Engineer: The target is a P-II family nitrogen regulator from Eubacteriales: MKKIEAFIRPEKLEDIKEIMEELKLNGLSIMQVMGCGNQKGWTEFVRGAEVDYNFLTKIKIELFVTDHQSEAVISAIIKKAYTGEYGDGKIFISDIQDAVRIRTGERGEDAIR

The starting minibinder is: HHKYRRRMTVEIPIDVEEFDYEEFLERLLEELAKALREDMGYNDEQVENFLKQFKEQFSEEWVLETVAFAKEFGDLDTFTFTKEFEVEEEQ

Modelled complex:
Amino acid sequence: MKKIEAFIRPEKLEDIKEIMEELKLNGLSIMQVMGCGNQKGWTEFVRGAEVDYNFLTKIKIELFVTDHQSEAVISAIIKKAYTGEYGDGKIFISDIQDAVRIRTGERGEDAIR
Amino acid sequence: HHKYRRRMTVEIPIDVEEFDYEEFLERLLEELAKALREDMGYNDEQVENFLKQFKEQFSEEWVLETVAFAKEFGDLDTFTFTKEFEVEEEQ
Repeated sequence: MKKIEAFIRPEKLEDIKEIMEELKLNGLSIMQVMGCGNQKGWTEFVRGAEVDYNFLTKIKIELFVTDHQSEAVISAIIKKAYTGEYGDGKIFISDIQDAVRIRTGERGEDAIR
Repeated sequence: HHKYRRRMTVEIPIDVEEFDYEEFLERLLEELAKALREDMGYNDEQVENFLKQFKEQFSEEWVLETVAFAKEFGDLDTFTFTKEFEVEEEQ
């Protein structure tokens, strides 16, 4: 079993919907992530001067898939999220030893479905 | 010359079945102002400037699209905002 974590451009979320429909996936977890960096910390707090903020947004999606599904899902995400520019995002893939559905006690692939 | 990173994090619970954007935004701005004062030491002018720029850049459409998507395909329990900055240690 694999966990797939993808950080993608917010505007690509509709394209992910197409992947979910085509591959009949469900159980997607979504996180809206917005951040702001301040390179100089609070020492940049200048009285009377405006500090310019740049707020950056990403969508994190998280899927649990079987080993057999993983290549198709990864390829589909890459194809839909790609622009060729910096900021297209990243996919992290990790191995999942086991899963358990709390309600039923089902284990493994039966628990992630 | 000792530098370390501090992080301000604000999390707002989301109920995708009963989502109200105006209520969500009001709570988010309140929690941001609180965190800026308490964690960052911002004064009122700094808070006002931050929130003005945040509101100018924050997209209602993006939030509503993500909530709608989560209702159909997934799960969305929180909105997370993170601000990182470097701090010089005073000694």

Analyst: Every structure and every shift in binding here is a prediction, not a measurement.

Engineer: Binder Phe79, in strand 2, rests against target Gln32 and Met34. Does Phe79Leu retain, exceed or fall short of the starting design's binding?

Analyst: It falls short in the prediction, with no reliable bound arrangement. Leucine probably covers this patch less well than the ring. The starting design remains our template.

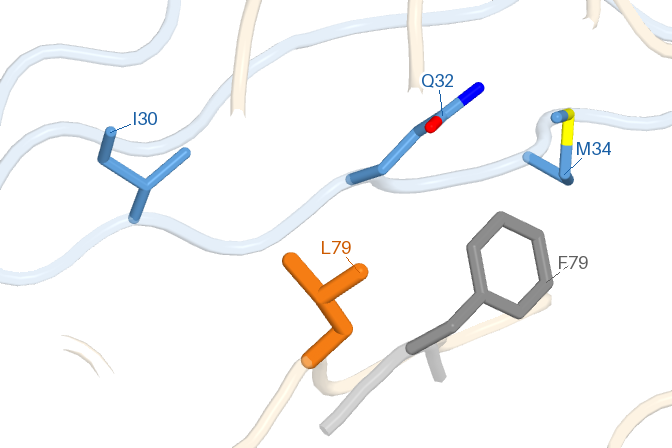
Phe79Leu is shown with the old side chain gray, the new one orange, and target Ile30, Gln32 and Met34 blue. Here and below, any dashes link polar atoms that lie close in one sampled model; only those that persist from model to model count as bonds in the text.

Engineer: Further along that strand, Glu86 grazes target Asn38. Tell me whether Glu86Asp improves affinity.

Analyst: No, predicted affinity is steady. The shorter acid hydrogen-bonds to target Asn38, apparently to little benefit, so the template stays.

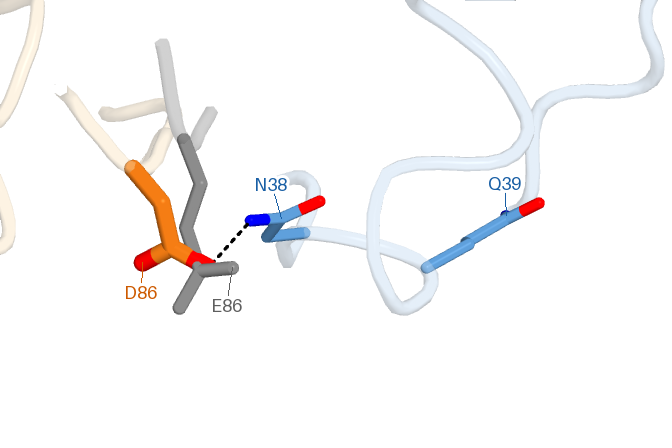
Glu86Asp is shown beside target Asn38 and Gln39.

Engineer: Gln53 in binder helix 2 hydrogen-bonds to the backbone of target Val51 and Tyr53. Phe69 in helix 3 touches target Leu13, Lys17, Leu28 and Ile30. Is Gln53Arg+Phe69Asp a stronger binder?

Analyst: No, it's predicted to be weaker, and its placement is uncertain. Putting a charge in a largely nonpolar patch is a plausible cause, but either mutation could be responsible.

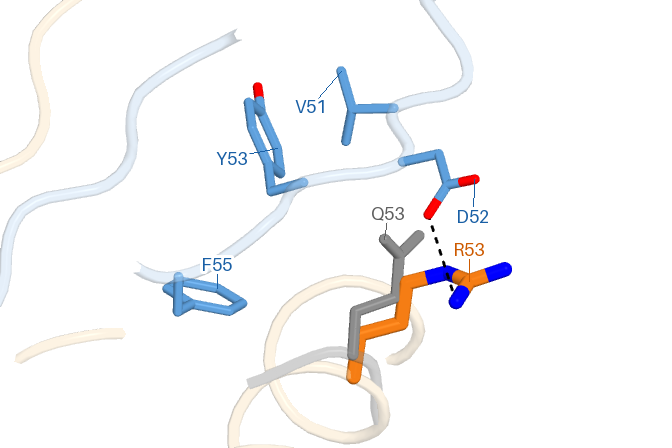
Gln53Arg is shown with target Val51, Asp52, Tyr53 and Phe55.

Engineer: Val63 in binder helix 3 just reaches target Gln32. Does Val63Met strengthen the hold?

Analyst: No, modelled binding stays roughly where it was. Methionine also only brushes that glutamine. New contacts elsewhere, with target Gly48 and Trp42, bring no clear advantage.

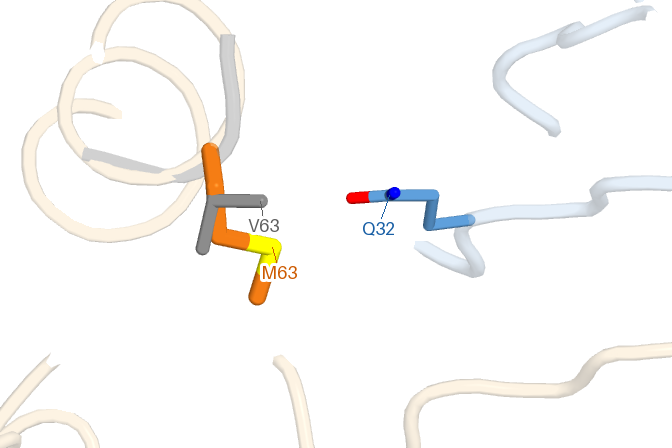
Val63Met is shown near target Gln32.

Engineer: Glu45 in binder helix 2 has no lasting target contact. How does Glu45Met compare with the template?

Analyst: It retains the predicted binding. Methionine meets target Gly48 and Ala49, while binder Gln53 loses contact with target Asp52, perhaps an even trade. The template is unchanged.

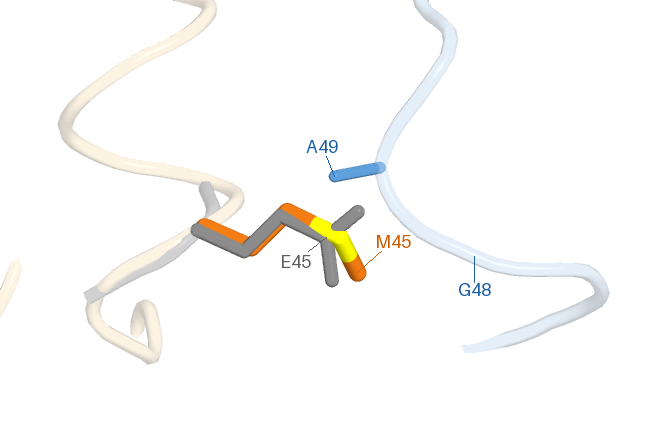
Glu45Met is shown with target Gly48 and Ala49.

Engineer: Asp77 in binder strand 2 also lacks a steady partner. Tell me whether Asp77Phe improves affinity.

Analyst: Yes, predicted affinity improves. The ring lies across target Ile30, Met31 and Gln32. Backbone pairing shifts too: target Ile30 bonds to binder Leu76 and Thr78 in place of Asp75. Added nonpolar contact and better strand pairing probably both help. This candidate becomes the template.

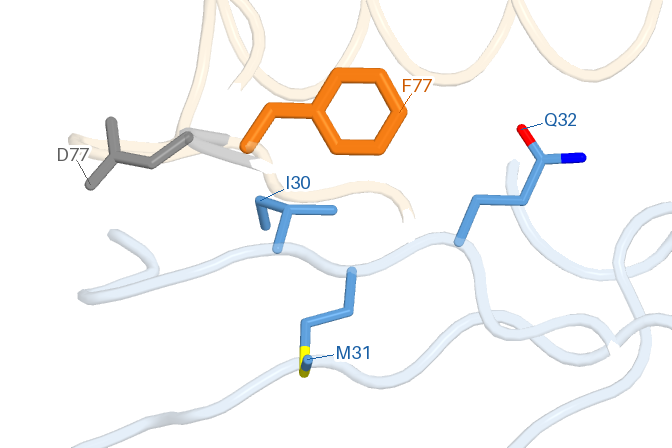
Asp77Phe is shown against target Ile30, Met31 and Gln32.

Engineer: Gln57 in binder helix 2 hydrogen-bonds to the backbone of target Tyr53 and Phe55, and leans on the latter. Is Gln57Leu a stronger binder?

Analyst: No, it's computed to be weaker. Leucine still touches target Phe55, but its side chain cannot make those hydrogen bonds, which likely explains the loss.

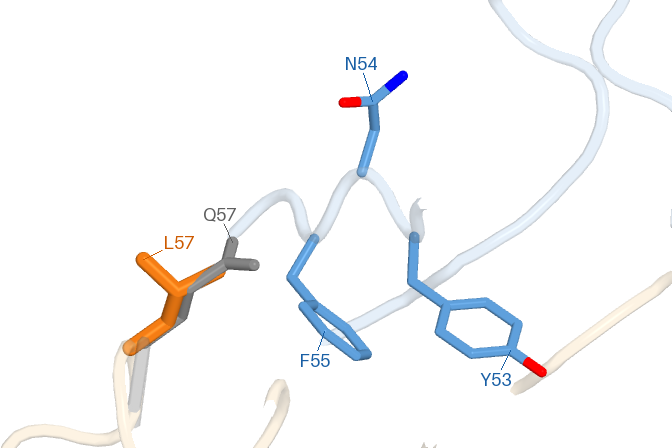
Gln57Leu is shown beside target Tyr53, Asn54 and Phe55.

Engineer: Binder Asp75, in the loop before strand 2, now only skims target Gly27 and Leu28. Does Asp75Leu strengthen the hold?

Analyst: Yes, it strengthens predicted binding. Leucine lies along target Gly27, Leu28, Ser29 and Ile30. Binder Leu76 gains a backbone bond to target Leu28, though binder Phe73 loses one to target Gly27. A nonpolar side chain is probably easier to bury here than an acid. Asp75Leu joins Asp77Phe in the template.

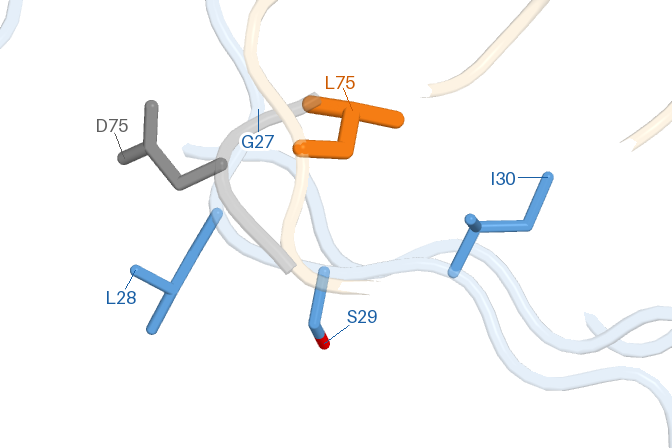
Asp75Leu is shown along target Gly27, Leu28, Ser29 and Ile30.

Engineer: With that leucine covering target Gly27 through Ile30, does Leu75Pro retain, exceed or fall short of the template's binding?

Analyst: It's predicted to fall short. Proline only grazes target Leu28, and binder Leu76 loses its backbone bond there. The constrained ring probably reduces reach and disturbs pairing.

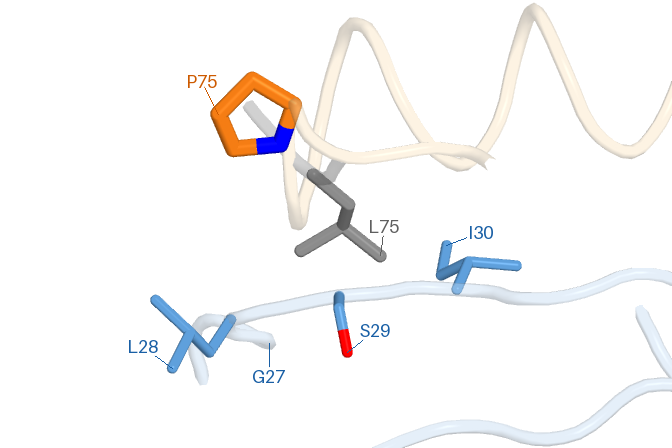
Leu75Pro is shown with target Gly27 through Ile30.

Engineer: Back to binder Phe79, over target Gln32 and Met34. Tell me whether Phe79Gly improves affinity.

Analyst: No, predicted affinity drops sharply. Glycine scarcely reaches target Gln32, and binder Phe69 and Leu75 lose some packing too. Together with the leucine result, this suggests the site needs a large side chain.

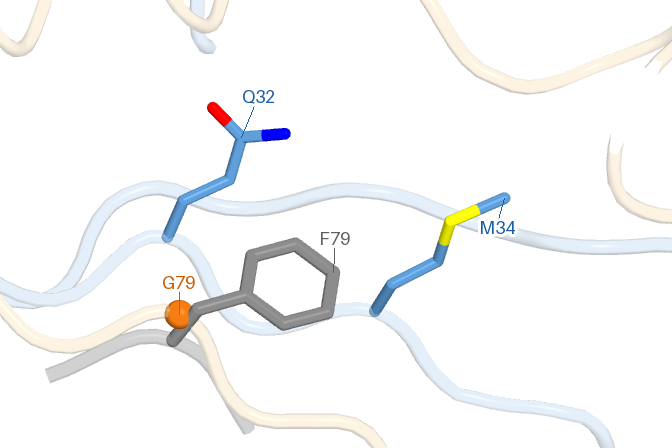
Phe79Gly is shown beside target Gln32 and Met34.

Engineer: Lys83 in binder strand 2 forms a salt bridge with target Glu44. Is Lys83Thr a stronger binder?

Analyst: No, it's expected to bind about as well. Threonine gives up the bridge and merely brushes target Cys36, so the charge pair seems to contribute little. The template keeps lysine.

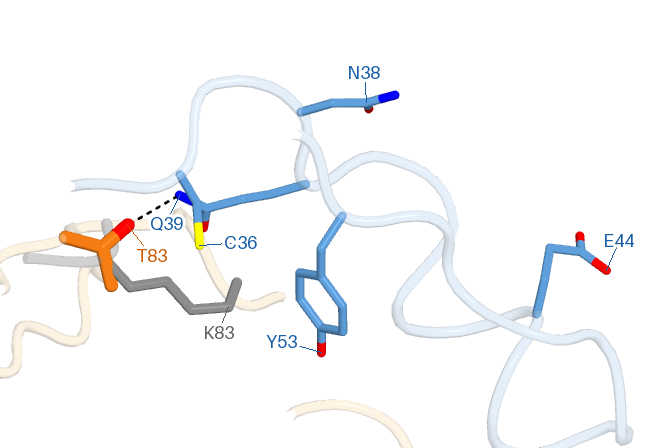
Lys83Thr is shown with target Cys36, Asn38, Gln39, Glu44 and Tyr53.

Engineer: Phe81, on the same binder strand, nestles against target Met34, Gly35 and Phe55. Does Phe81Tyr strengthen the hold?

Analyst: No, modelled binding gets much weaker. The ring keeps those neighbours, but hydrogen bonds vanish from binder Tyr42 to target Tyr53, and from binder Asn49 and Gln53 to target Val51. The added hydroxyl may fit poorly and unsettle the nearby interface.

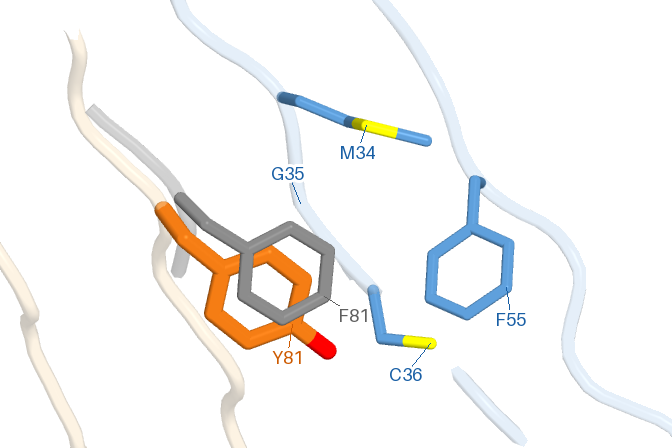
Phe81Tyr is shown among target Met34, Gly35, Cys36 and Phe55.

Engineer: Replacing that same phenylalanine, how does Phe81Trp compare with the template?

Analyst: Its predicted binding falls far short, and no dependable complex emerges. The larger ring is probably too bulky for the site.

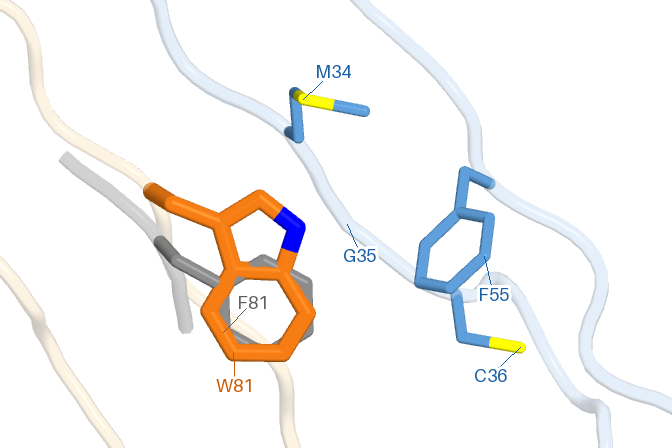
Phe81Trp is shown among target Met34, Gly35, Cys36 and Phe55.

Engineer: Thr66 in binder helix 3 sits against target Ile30. Tell me whether Thr66Glu improves affinity.

Analyst: No, computed affinity drops steeply, and the binder cannot be placed with confidence. A longer, charged side chain likely suits this nonpolar contact poorly.

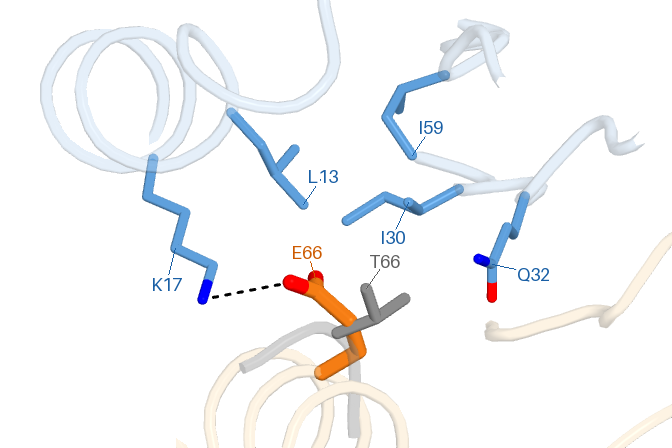
Thr66Glu is shown with target Leu13, Lys17, Ile30, Gln32 and Ile59.

Engineer: In binder strand 2, Leu76 pairs with the backbone of target Leu28 and Ile30 and touches Ser29, while Phe81 meets target Met34, Gly35 and Phe55. Is Leu76His+Phe81Leu a stronger binder?

Analyst: No, this candidate is predicted to be weaker. Histidine keeps only the bond to target Ile30, and the new leucine misses target Gly35. Reduced pairing, reduced packing or both could account for it.

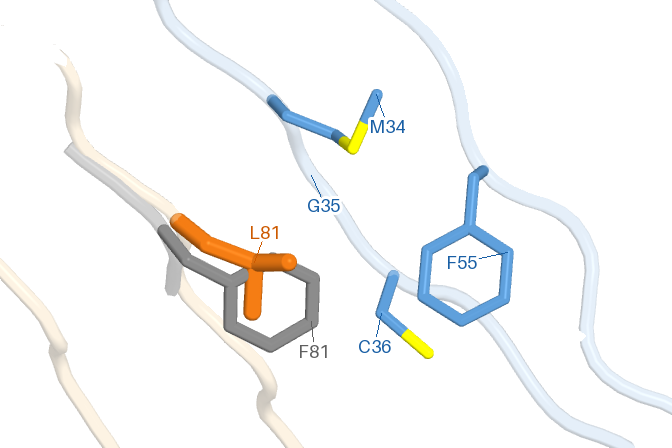
Phe81Leu is shown with target Met34, Gly35, Cys36 and Phe55.

Engineer: Binder Gln53 bonds to the backbone of target Val51 and Tyr53, and Trp62 in binder helix 3 rests on target Pro10 and Thr57. Does Gln53Asn+Trp62Asn strengthen the hold?

Analyst: No, predicted binding gets weaker. Binder Asn53 loses the bond to target Tyr53, and binder Asn62 only skims target Pro10 and Gln32. Both may be too short, though their effects cannot be separated.

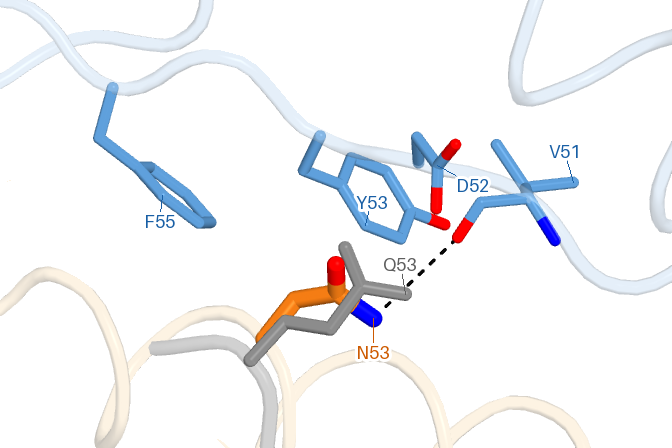
Gln53Asn is shown beside target Val51, Asp52, Tyr53 and Phe55.

Engineer: Thr80 in binder strand 2 touches target Met31 and pairs with the backbone of Gln32 and Met34. Binder Lys83 bridges to target Glu44. Does Thr80Leu+Lys83Met retain, exceed or fall short of the template's binding?

Analyst: It exceeds it in the prediction. Leucine keeps threonine's contacts and adds target Val33, while methionine trades the bridge for packing against target Cys36. Binder Glu84 and Phe85 also gain contact with target Gln39. Broader nonpolar coverage probably helps, but neither mutation can take sole credit. Both enter the template.

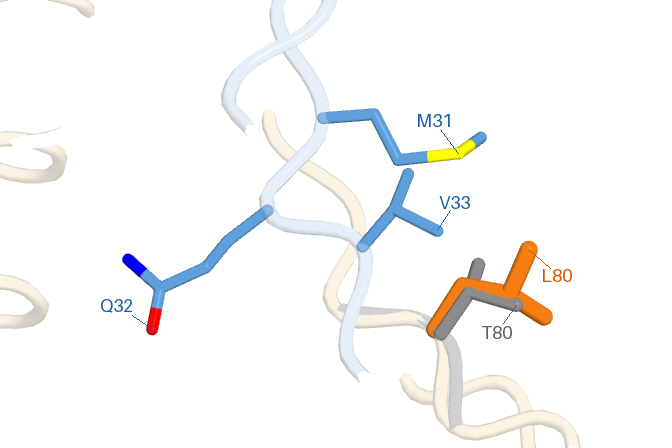
Thr80Leu is shown against target Met31, Gln32 and Val33.

Engineer: Which candidate is best overall?

Analyst: Asp75Leu+Asp77Phe+Thr80Leu+Lys83Met, predicted to bind far better than the start: HHKYRRRMTVEIPIDVEEFDYEEFLERLLEELAKALREDMGYNDEQVENFLKQFKEQFSEEWVLETVAFAKEFGLLFTFLFTMEFEVEEEQ

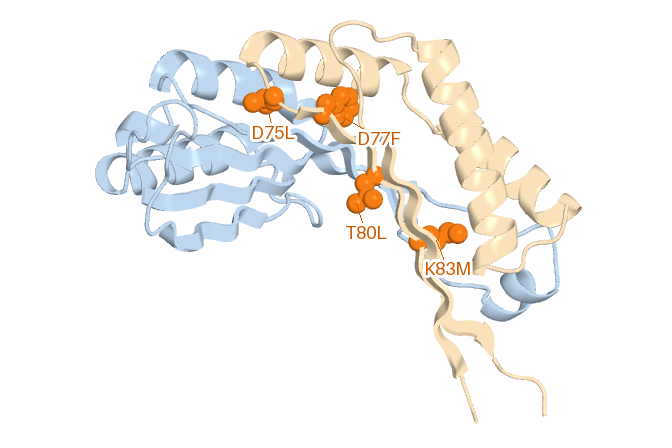
The whole final complex is shown with the target pale blue, the binder pale orange, and side chains that differ from the start as orange spheres.

Engineer: What does this target want from a binder?

Analyst: The predictions favor a strand paired with the target backbone from Leu28 to Met34, with nonpolar side chains on and just before it: binder Leu75, Phe77, Phe79 and Phe81, plus Leu80 and Met83 taken together. Fit matters, since even other aromatics fare badly at binder position 81.

On the binder's helices, they favor Gln57 for hydrogen bonds to the target backbone, and small, uncharged Thr66. Gln53, Trp62 and Phe69 look worth keeping, though that evidence comes from paired mutations. The lone changes at binder positions 45, 63, 83 and 86 make little difference.

They argue against proline at binder position 75, shrinking 79, enlarging 81, placing an acid at 66, or removing the hydrogen bonds at 57.